Client: A tryptophan sits at the heart of this site on the AlpA family phage regulatory protein from Enterobacterales. How does my 81-residue minibinder meet it?

The target sequence: MKSQTFTFPTNGNARAKQVAHYLGVHISTVWRYAKRPDFPKPHQLTDGVTVFDAAAIRQWNKQKTGGENA

The starting design: SKVDEKKVLDAVDELAGAKIVALKIFDVLSKYLPPPLVDLVLEDLGKEDLMLDDVKNPKKRKRFKRIIRRAVKRYRKENGQ

Folding the sequences together gives this model.
């Protein structure tokens, strides 16, 4: 049985690399998006580990799909 | 396309103790390097299994800076700068 094994968390923490895979963009694009006021802001889980809220990323992506600027 | 390698390398050392260092380092890369070079740096870091946060670790920071120097040198050679 074949299935796609990548699963972006429904909630909890996601690293920038996971976010990039989920959105289908280069990791640099994730950091460019992170500077935008409409994109979920990352936070430190612990010193040296920056994470995004996975649920917030999913929500942003849904809103982006429905109203993304050209 | 402007490349200010010294500003990038100095900022890496200065920002190592900052909170949310990944965003600050990306901002510095974007400010002083052209976008294709920023992408190359992040790709090369990924190949070495390094993240932007890794500048907080002194040993990884040295490797981080070496990757930046190498990417800049290759970019300048290819673009005649």
């Amino acid at each position: 049985m074949k299935s796609q094994t990548f699963t972006f968390p429904t909630n909890g923490n996601a690293r920038a690399k996971q976010v990039a895979h989920y959105l289908g963009v280069h990791i640099s694009t994730v950091w460019r998006y992170a500077k935008r006021p409409d994109f979920p802001k990352p936070h430190q889980l612990t010193d040296g580990v920056t994470v995004f809220d996975a649920a917030a990323i999913r929500q942003w992506n849904k809103q982006k799909t429905g109203g993304e600027n050209a | 396309s402007k490349v200010d390698e010294k500003k990038v390398l100095d900022a890496v050392d200065e920002l190592a103790g900052a909170k949310i260092v990944a965003l600050k380092i990306f901002d510095v890369l974007s400010k002083y390097l052209p976008p294709p070079l920023v992408d190359l740096v992040l790709e090369d870091l990924g190949k070495e299994d390094l993240m932007l946060d890794d500048v907080k670790n002194p040993k990884k920071r040295k490797r981080f800076k070496r990757i930046i120097r190498r990417a800049v040198k290759r970019y300048r050679k290819e673009n005649g700068q």

Consultant: Every structure and every effect on binding here is computed, not measured. That tryptophan is target W31, and binder A22, L23, F26 and L52 gather around it. The binder's third helix lies along target H26, I27, S28 and R32, while its fourth reaches target R15 and the stretch from D47 to T50.

Client: The first round mutates the binder with L23->R and L42->I. What happens?

Consultant: L23 rests against target W31 and P42, and L42 against target I27 and S28. The pair ranks worse, so the start remains the working design. No reliable pose emerges. Placing a charge in a nonpolar patch may be costly, but neither mutation is tested alone.

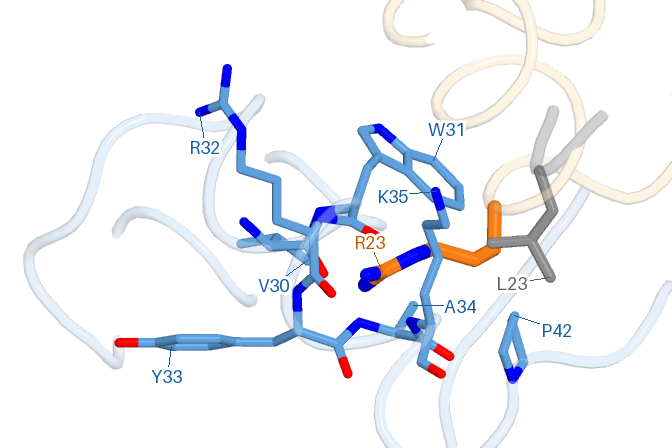
L23->R overlaid on the earlier pose near target W31 and P42, with the old side chain gray, the new one orange and target residues blue. Throughout, dashed lines are the polar contacts of just the one model drawn; only those that persist from model to model count as bonds in the text.

Client: What about I20->M?

Consultant: I20, in a binder loop, touches only target Q44. The mutation is predicted to boost binding greatly and enters the working design. M20 lies along target P42, H43 and Q44, and its backbone hydrogen-bonds to Q44. The longer, unbranched side chain probably reaches surface that isoleucine cannot.

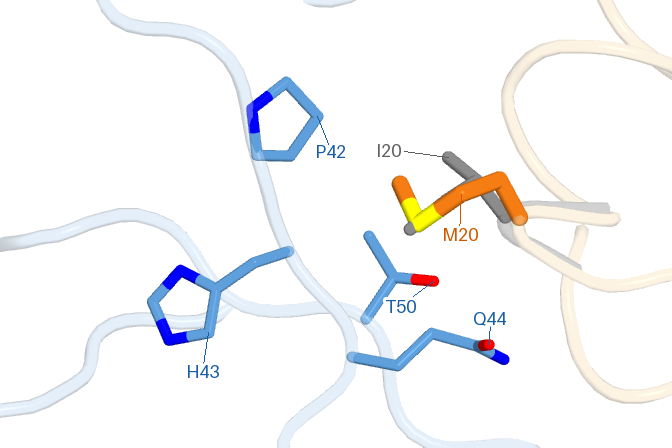
I20->M beside target P42, H43 and Q44.

Client: And M20->S at the same position?

Consultant: M20 spans target P42 through Q44. Serine underperforms in silico. It keeps the backbone hydrogen bond and adds a side-chain bond to Q44, but the packing disappears, as does binder M51's contact with target R15. A polar bond seems a poor exchange for that nonpolar coverage.

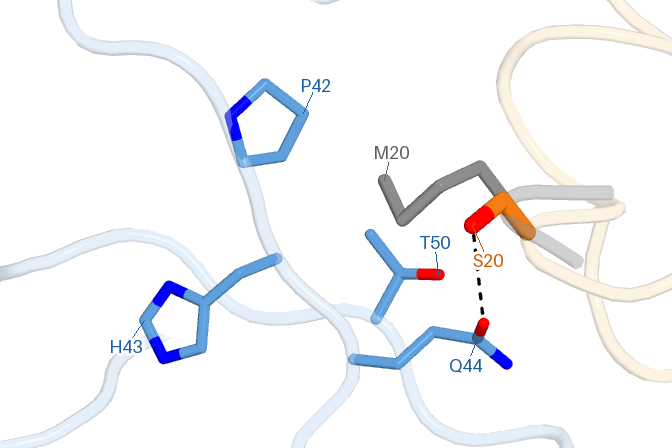
M20->S with target P42, H43 and Q44.

Client: How does L42->P fare?

Consultant: L42 sits in the third helix, against target I27 and S28. Proline ranks worse. It only grazes those residues and, lacking a backbone amide hydrogen, may also distort the helix.

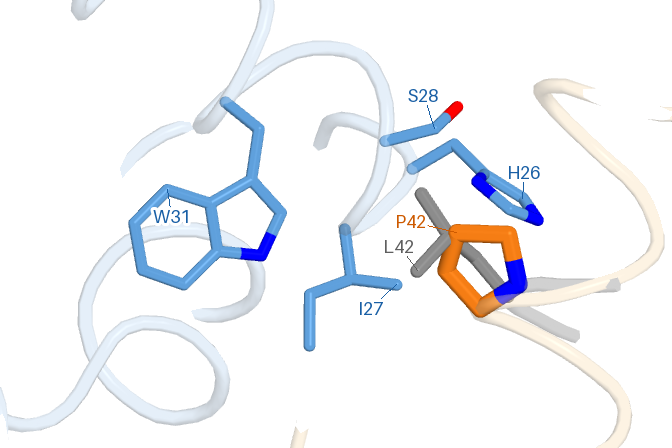
L42->P near target I27 and S28.

Client: Suppose A22->D comes with P35->D.

Consultant: A22, in the second helix, touches target W31, while P35, in the third, brushes target R32. Together the mutations are predicted to impair binding severely. D22 still meets W31 and hydrogen-bonds to target T50, and D35 forms a salt bridge with R32. However, binder L23 loses target P42, and binder D53 loses target V49 and the T50 backbone. The new polar contacts may come at the expense of better ones.

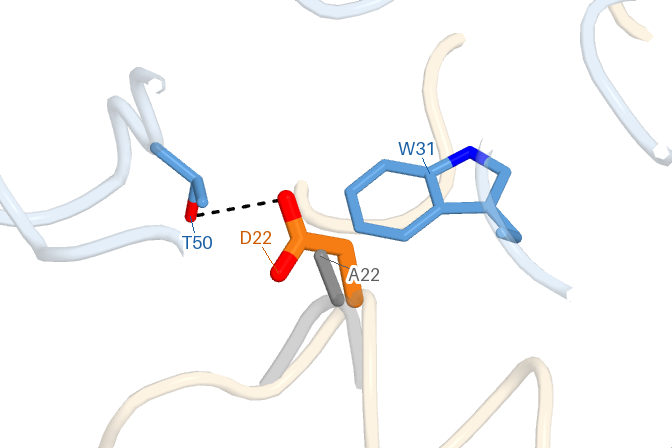
A22->D beside target W31 and T50.

Client: What do F26->W, D27->R and K31->M do?

Consultant: All lie in the second helix. F26 leans on target W31, R32 and K35, D27 pairs with K35, and K31 has no lasting partner. This variant ranks far worse and has no dependable pose. Arginine facing a lysine could be repelled, and tryptophan could crowd its neighbors, but both are guesses.

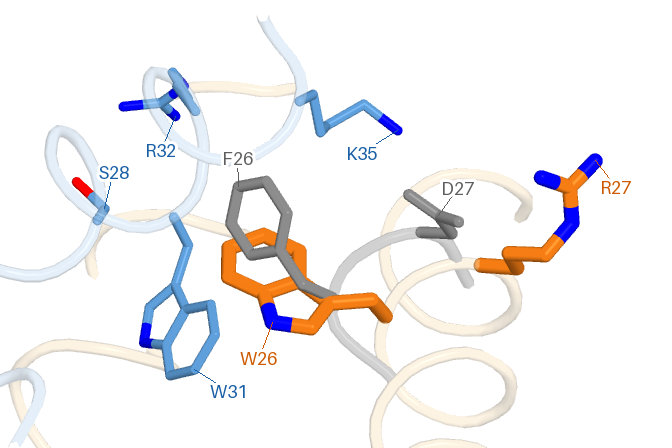
F26->W and D27->R overlaid on the earlier pose, near target W31, R32 and K35.

Client: And a round of M20->L, A22->T and E43->Q?

Consultant: M20 covers target P42 through Q44, A22 meets target W31, and E43 rests on target H26. The set underperforms badly in silico. Its placement is too uncertain to read contacts from, so the cause stays open.

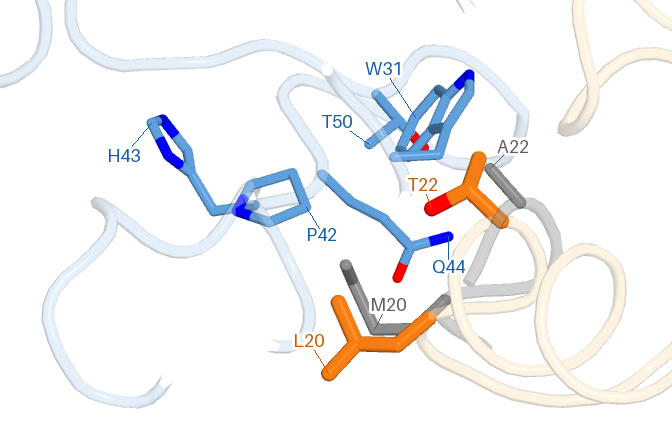
M20->L and A22->T with target W31, P42 and Q44.

Client: What comes of M51->E with Y75->W?

Consultant: M51, in a loop, lies against target R15; Y75, in the fifth helix, makes no steady contact. The pair is predicted to improve binding, and both are carried forward. E51 forms a salt bridge with R15, while W75 stays off the target. Matching the arginine's charge is the likelier explanation, though it is not isolated.

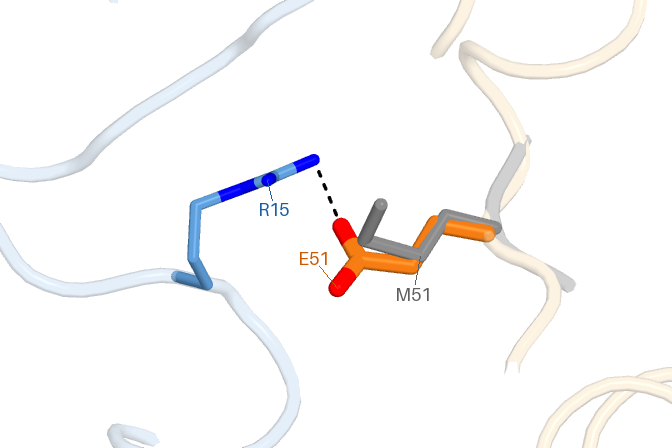
M51->E next to target R15.

Client: How about V28->A, L42->Q and E43->D?

Consultant: Binder V28 has no regular partner, L42 now touches target S28, and E43 just skims target H26. The variant outperforms the working design in silico and replaces it. A28 remains out of contact, Q42 settles against target I27, and D43 hydrogen-bonds to H26. The shorter acid may position its carboxylate better for the histidine, but the gain belongs to the whole set.

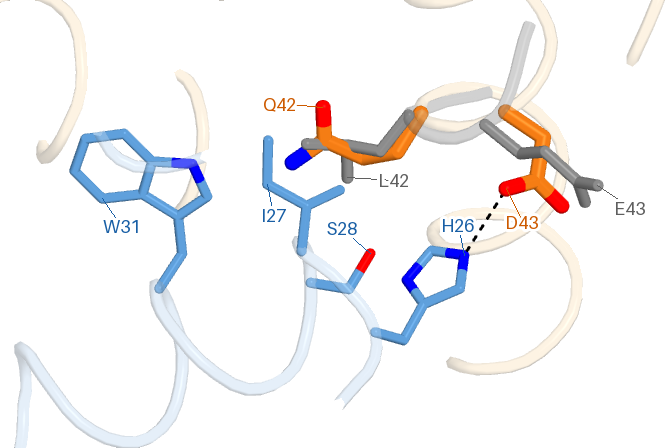
L42->Q and E43->D near target H26, I27 and S28.

Client: Then Q42->V, E51->V and D53->L?

Consultant: Q42 touches target I27, and E51 and D53 both pair with target R15. D53, in the fourth helix, also fits against target G48 and V49 and hydrogen-bonds to the backbone and side chain of T50. The combination is predicted to diminish binding sharply. V42 shifts to target H26, V51 disengages, and L53 keeps only the packing. Binder L23 also loses target P42, and binder K56 loses its target D47 salt bridge and G48 contact. Stripping the acids from this polar patch is probably the main cost.

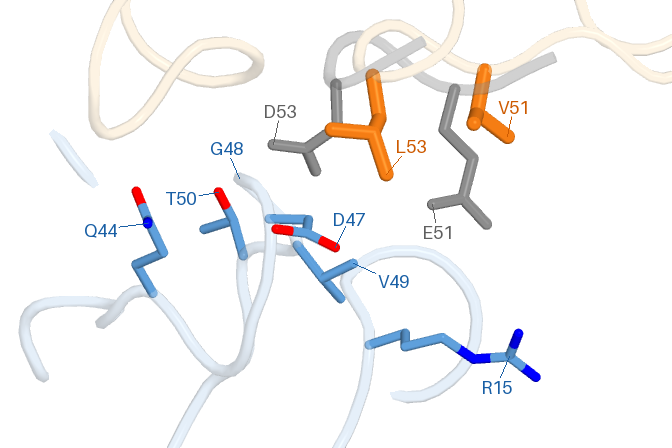
D53->L and E51->V with target R15, G48, V49 and T50.

Client: What about D27->Q, D43->Q and K56->R?

Consultant: D27 pairs with target K35, D43 bonds to target H26, and K56 lies on target D47 and G48, forming a salt bridge with D47. The result ranks far worse. R56 preserves that bridge, but Q27 hardly reaches K35, Q43 loses its partner, and binder L23 comes off target W31 and P42. Several losses plausibly add up.

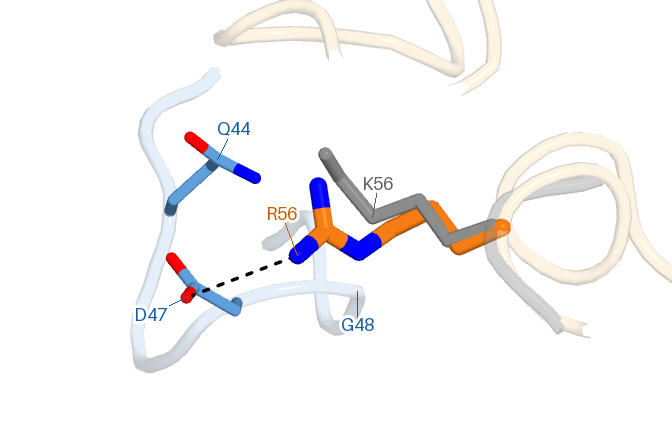
K56->R beside target D47 and G48.

Client: How does V38->D do alone?

Consultant: V38, in the third helix, lightly touches target S28 and R32. Aspartate is predicted to impair binding. It makes no stable contact despite the nearby arginine, although binder Q42 picks up S28. The contacts do little to explain this result.

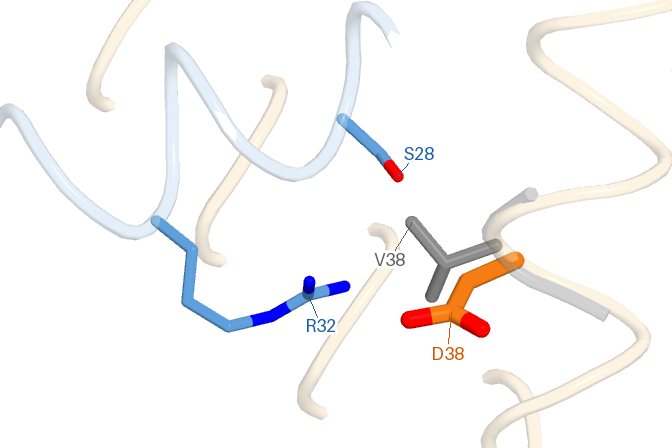
V38->D near target S28 and R32.

Client: And S30->V with D43->E?

Consultant: Binder S30 has no consistent contact, and D43 hydrogen-bonds to target H26. This pair underperforms in silico. V30 stays unengaged, while E43 keeps the bond and even packs against H26, so the interface offers no clear reason.

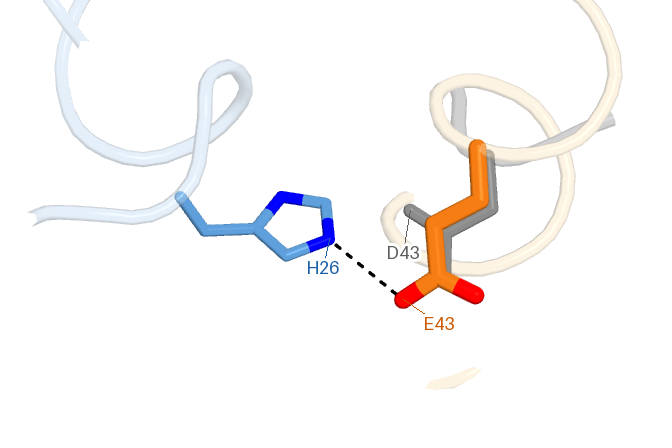
D43->E next to target H26.

Client: What does D53->Y do?

Consultant: D53 links target R15 with G48, V49 and T50. Tyrosine ranks far worse. It holds none of those partners, the binder shifts, and binder K56 loses its salt bridge to target D47. This single mutation suggests that the spot needs a compact acid, which a bulky neutral ring cannot imitate.

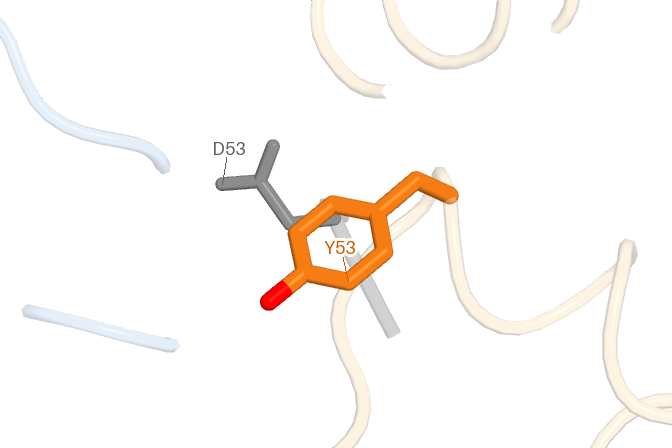
D53->Y with the old binder overlaid on the new pose, and no target residue near enough to draw.

Client: Suppose M20->T is paired with F26->E.

Consultant: M20 lies along target P42 through Q44, and F26 covers target S28, W31 and R32. These mutations are predicted to diminish binding greatly. T20 retains only the backbone bond to Q44. E26 still touches W31 and pairs with target K35, and binder Q42 gains S28. The new contacts apparently cannot repay the lost packing.

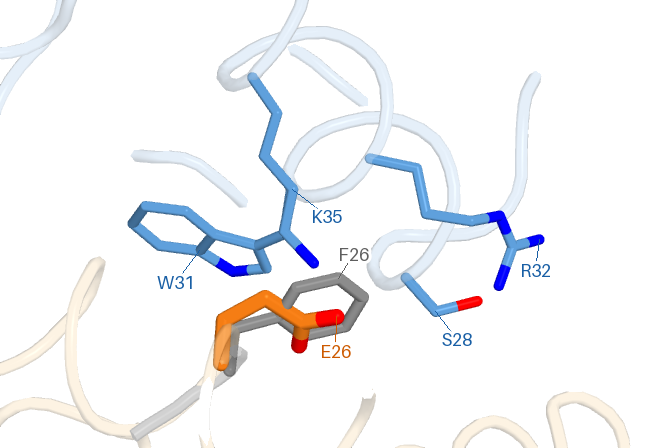
F26->E among target S28, W31, R32 and K35.

Client: What follows from A22->Y, P35->W and D43->L?

Consultant: A22 sits against target W31, P35 grazes target R32, and D43 bonds to target H26. In silico the variant underperforms by a wide margin, and no trustworthy pose results. Tyrosine may not fit where alanine does, and leucine's side chain cannot hydrogen-bond, but the effects cannot be separated.

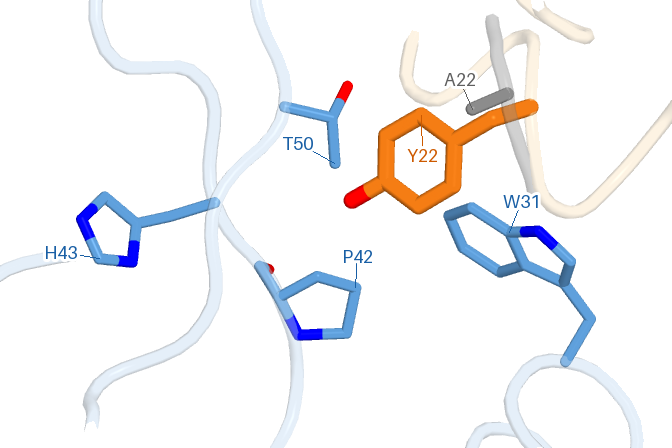
A22->Y near target W31, P42 and T50.

Client: And Q42->M?

Consultant: Q42 rests on target I27. Methionine ranks about the same, so the working design keeps glutamine. M42 touches I27 too, which suggests that a flexible chain of this length serves whether or not its tip is polar.

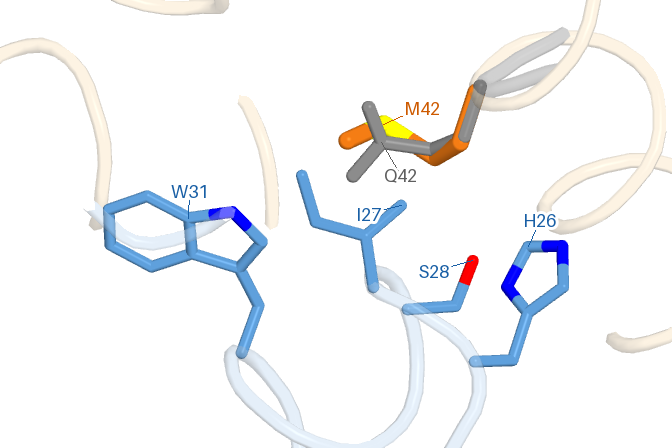
Q42->M beside target I27 and S28.

Client: What about exchanging acids, with D39->E, E51->D and D53->E?

Consultant: D39 touches target H26, hydrogen-bonds to S28 and forms a salt bridge with R32. E51 and D53 share target R15, with D53 also holding G48 through T50. The exchange is predicted to impair binding heavily. D51 and E53 keep their contacts, and binder Q42 gains target S28, but E39 retains only H26. Extra length at binder position 39 is the natural suspect, though unproven.

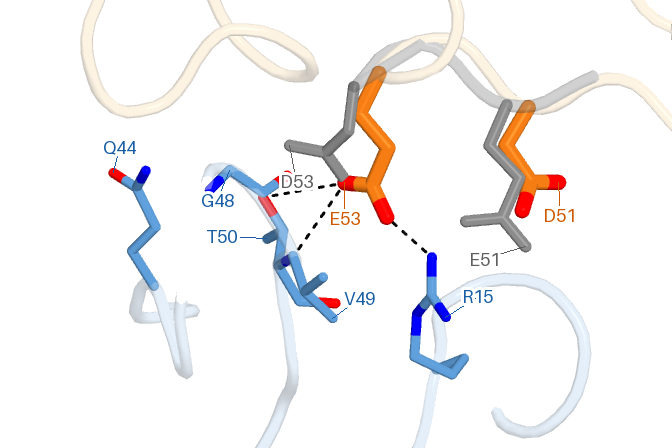
D53->E and E51->D with target R15, G48, V49 and T50.

Client: How do M20->D, F26->W and D53->E fare?

Consultant: M20 covers target P42 through Q44, F26 meets target S28, W31 and R32, and D53 engages target R15 and G48 through T50. The set ranks far worse. W26 adds target K35, but D20 scarcely reaches Q44, and E53 keeps only G48 and the T50 backbone bond. Those losses probably outweigh anything the larger ring offers.

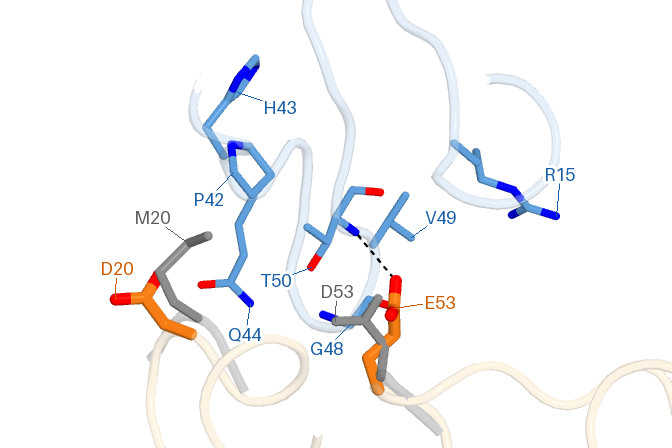
D53->E and M20->D near target R15, Q44, G48 and T50.

Client: Which design comes out best overall?

Consultant: The working design from the ninth round, which ranks far better than the start. It carries I20->M, V28->A, L42->Q, E43->D, M51->E and Y75->W, and its interface is predicted with confidence.

Its sequence: SKVDEKKVLDAVDELAGAKMVALKIFDALSKYLPPPLVDLVQDDLGKEDLELDDVKNPKKRKRFKRIIRRAVKRWRKENGQ

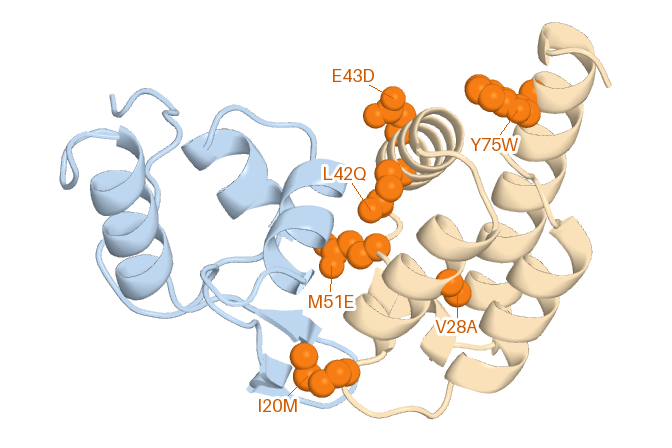
The whole final complex, with the target pale blue, the binder pale orange and side chains that differ from the start as orange spheres.

Client: So what does this target want from a binder?

Consultant: The predictions favor a nonpolar cradle for target W31, built from small A22 and larger L23, F26 and L52. Beside it they favor a long, flexible M20 across target P42 through Q44, the clearest gain from a single mutation.

Around that center, they favor acids facing the target's basic and polar groups: binder D27 for target K35, D39 for target S28 and R32, D43 for target H26, E51 for target R15, and D53 for target R15 and T50. Binder K56 complements target D47, and binder position 42 accepts glutamine or methionine against target I27.

They disfavor serine at binder position 20, aspartate at 38, proline at 42 and tyrosine at 53. Combined mutations also caution, less firmly, against charge or extra bulk around target W31, and against treating aspartate and glutamate as interchangeable.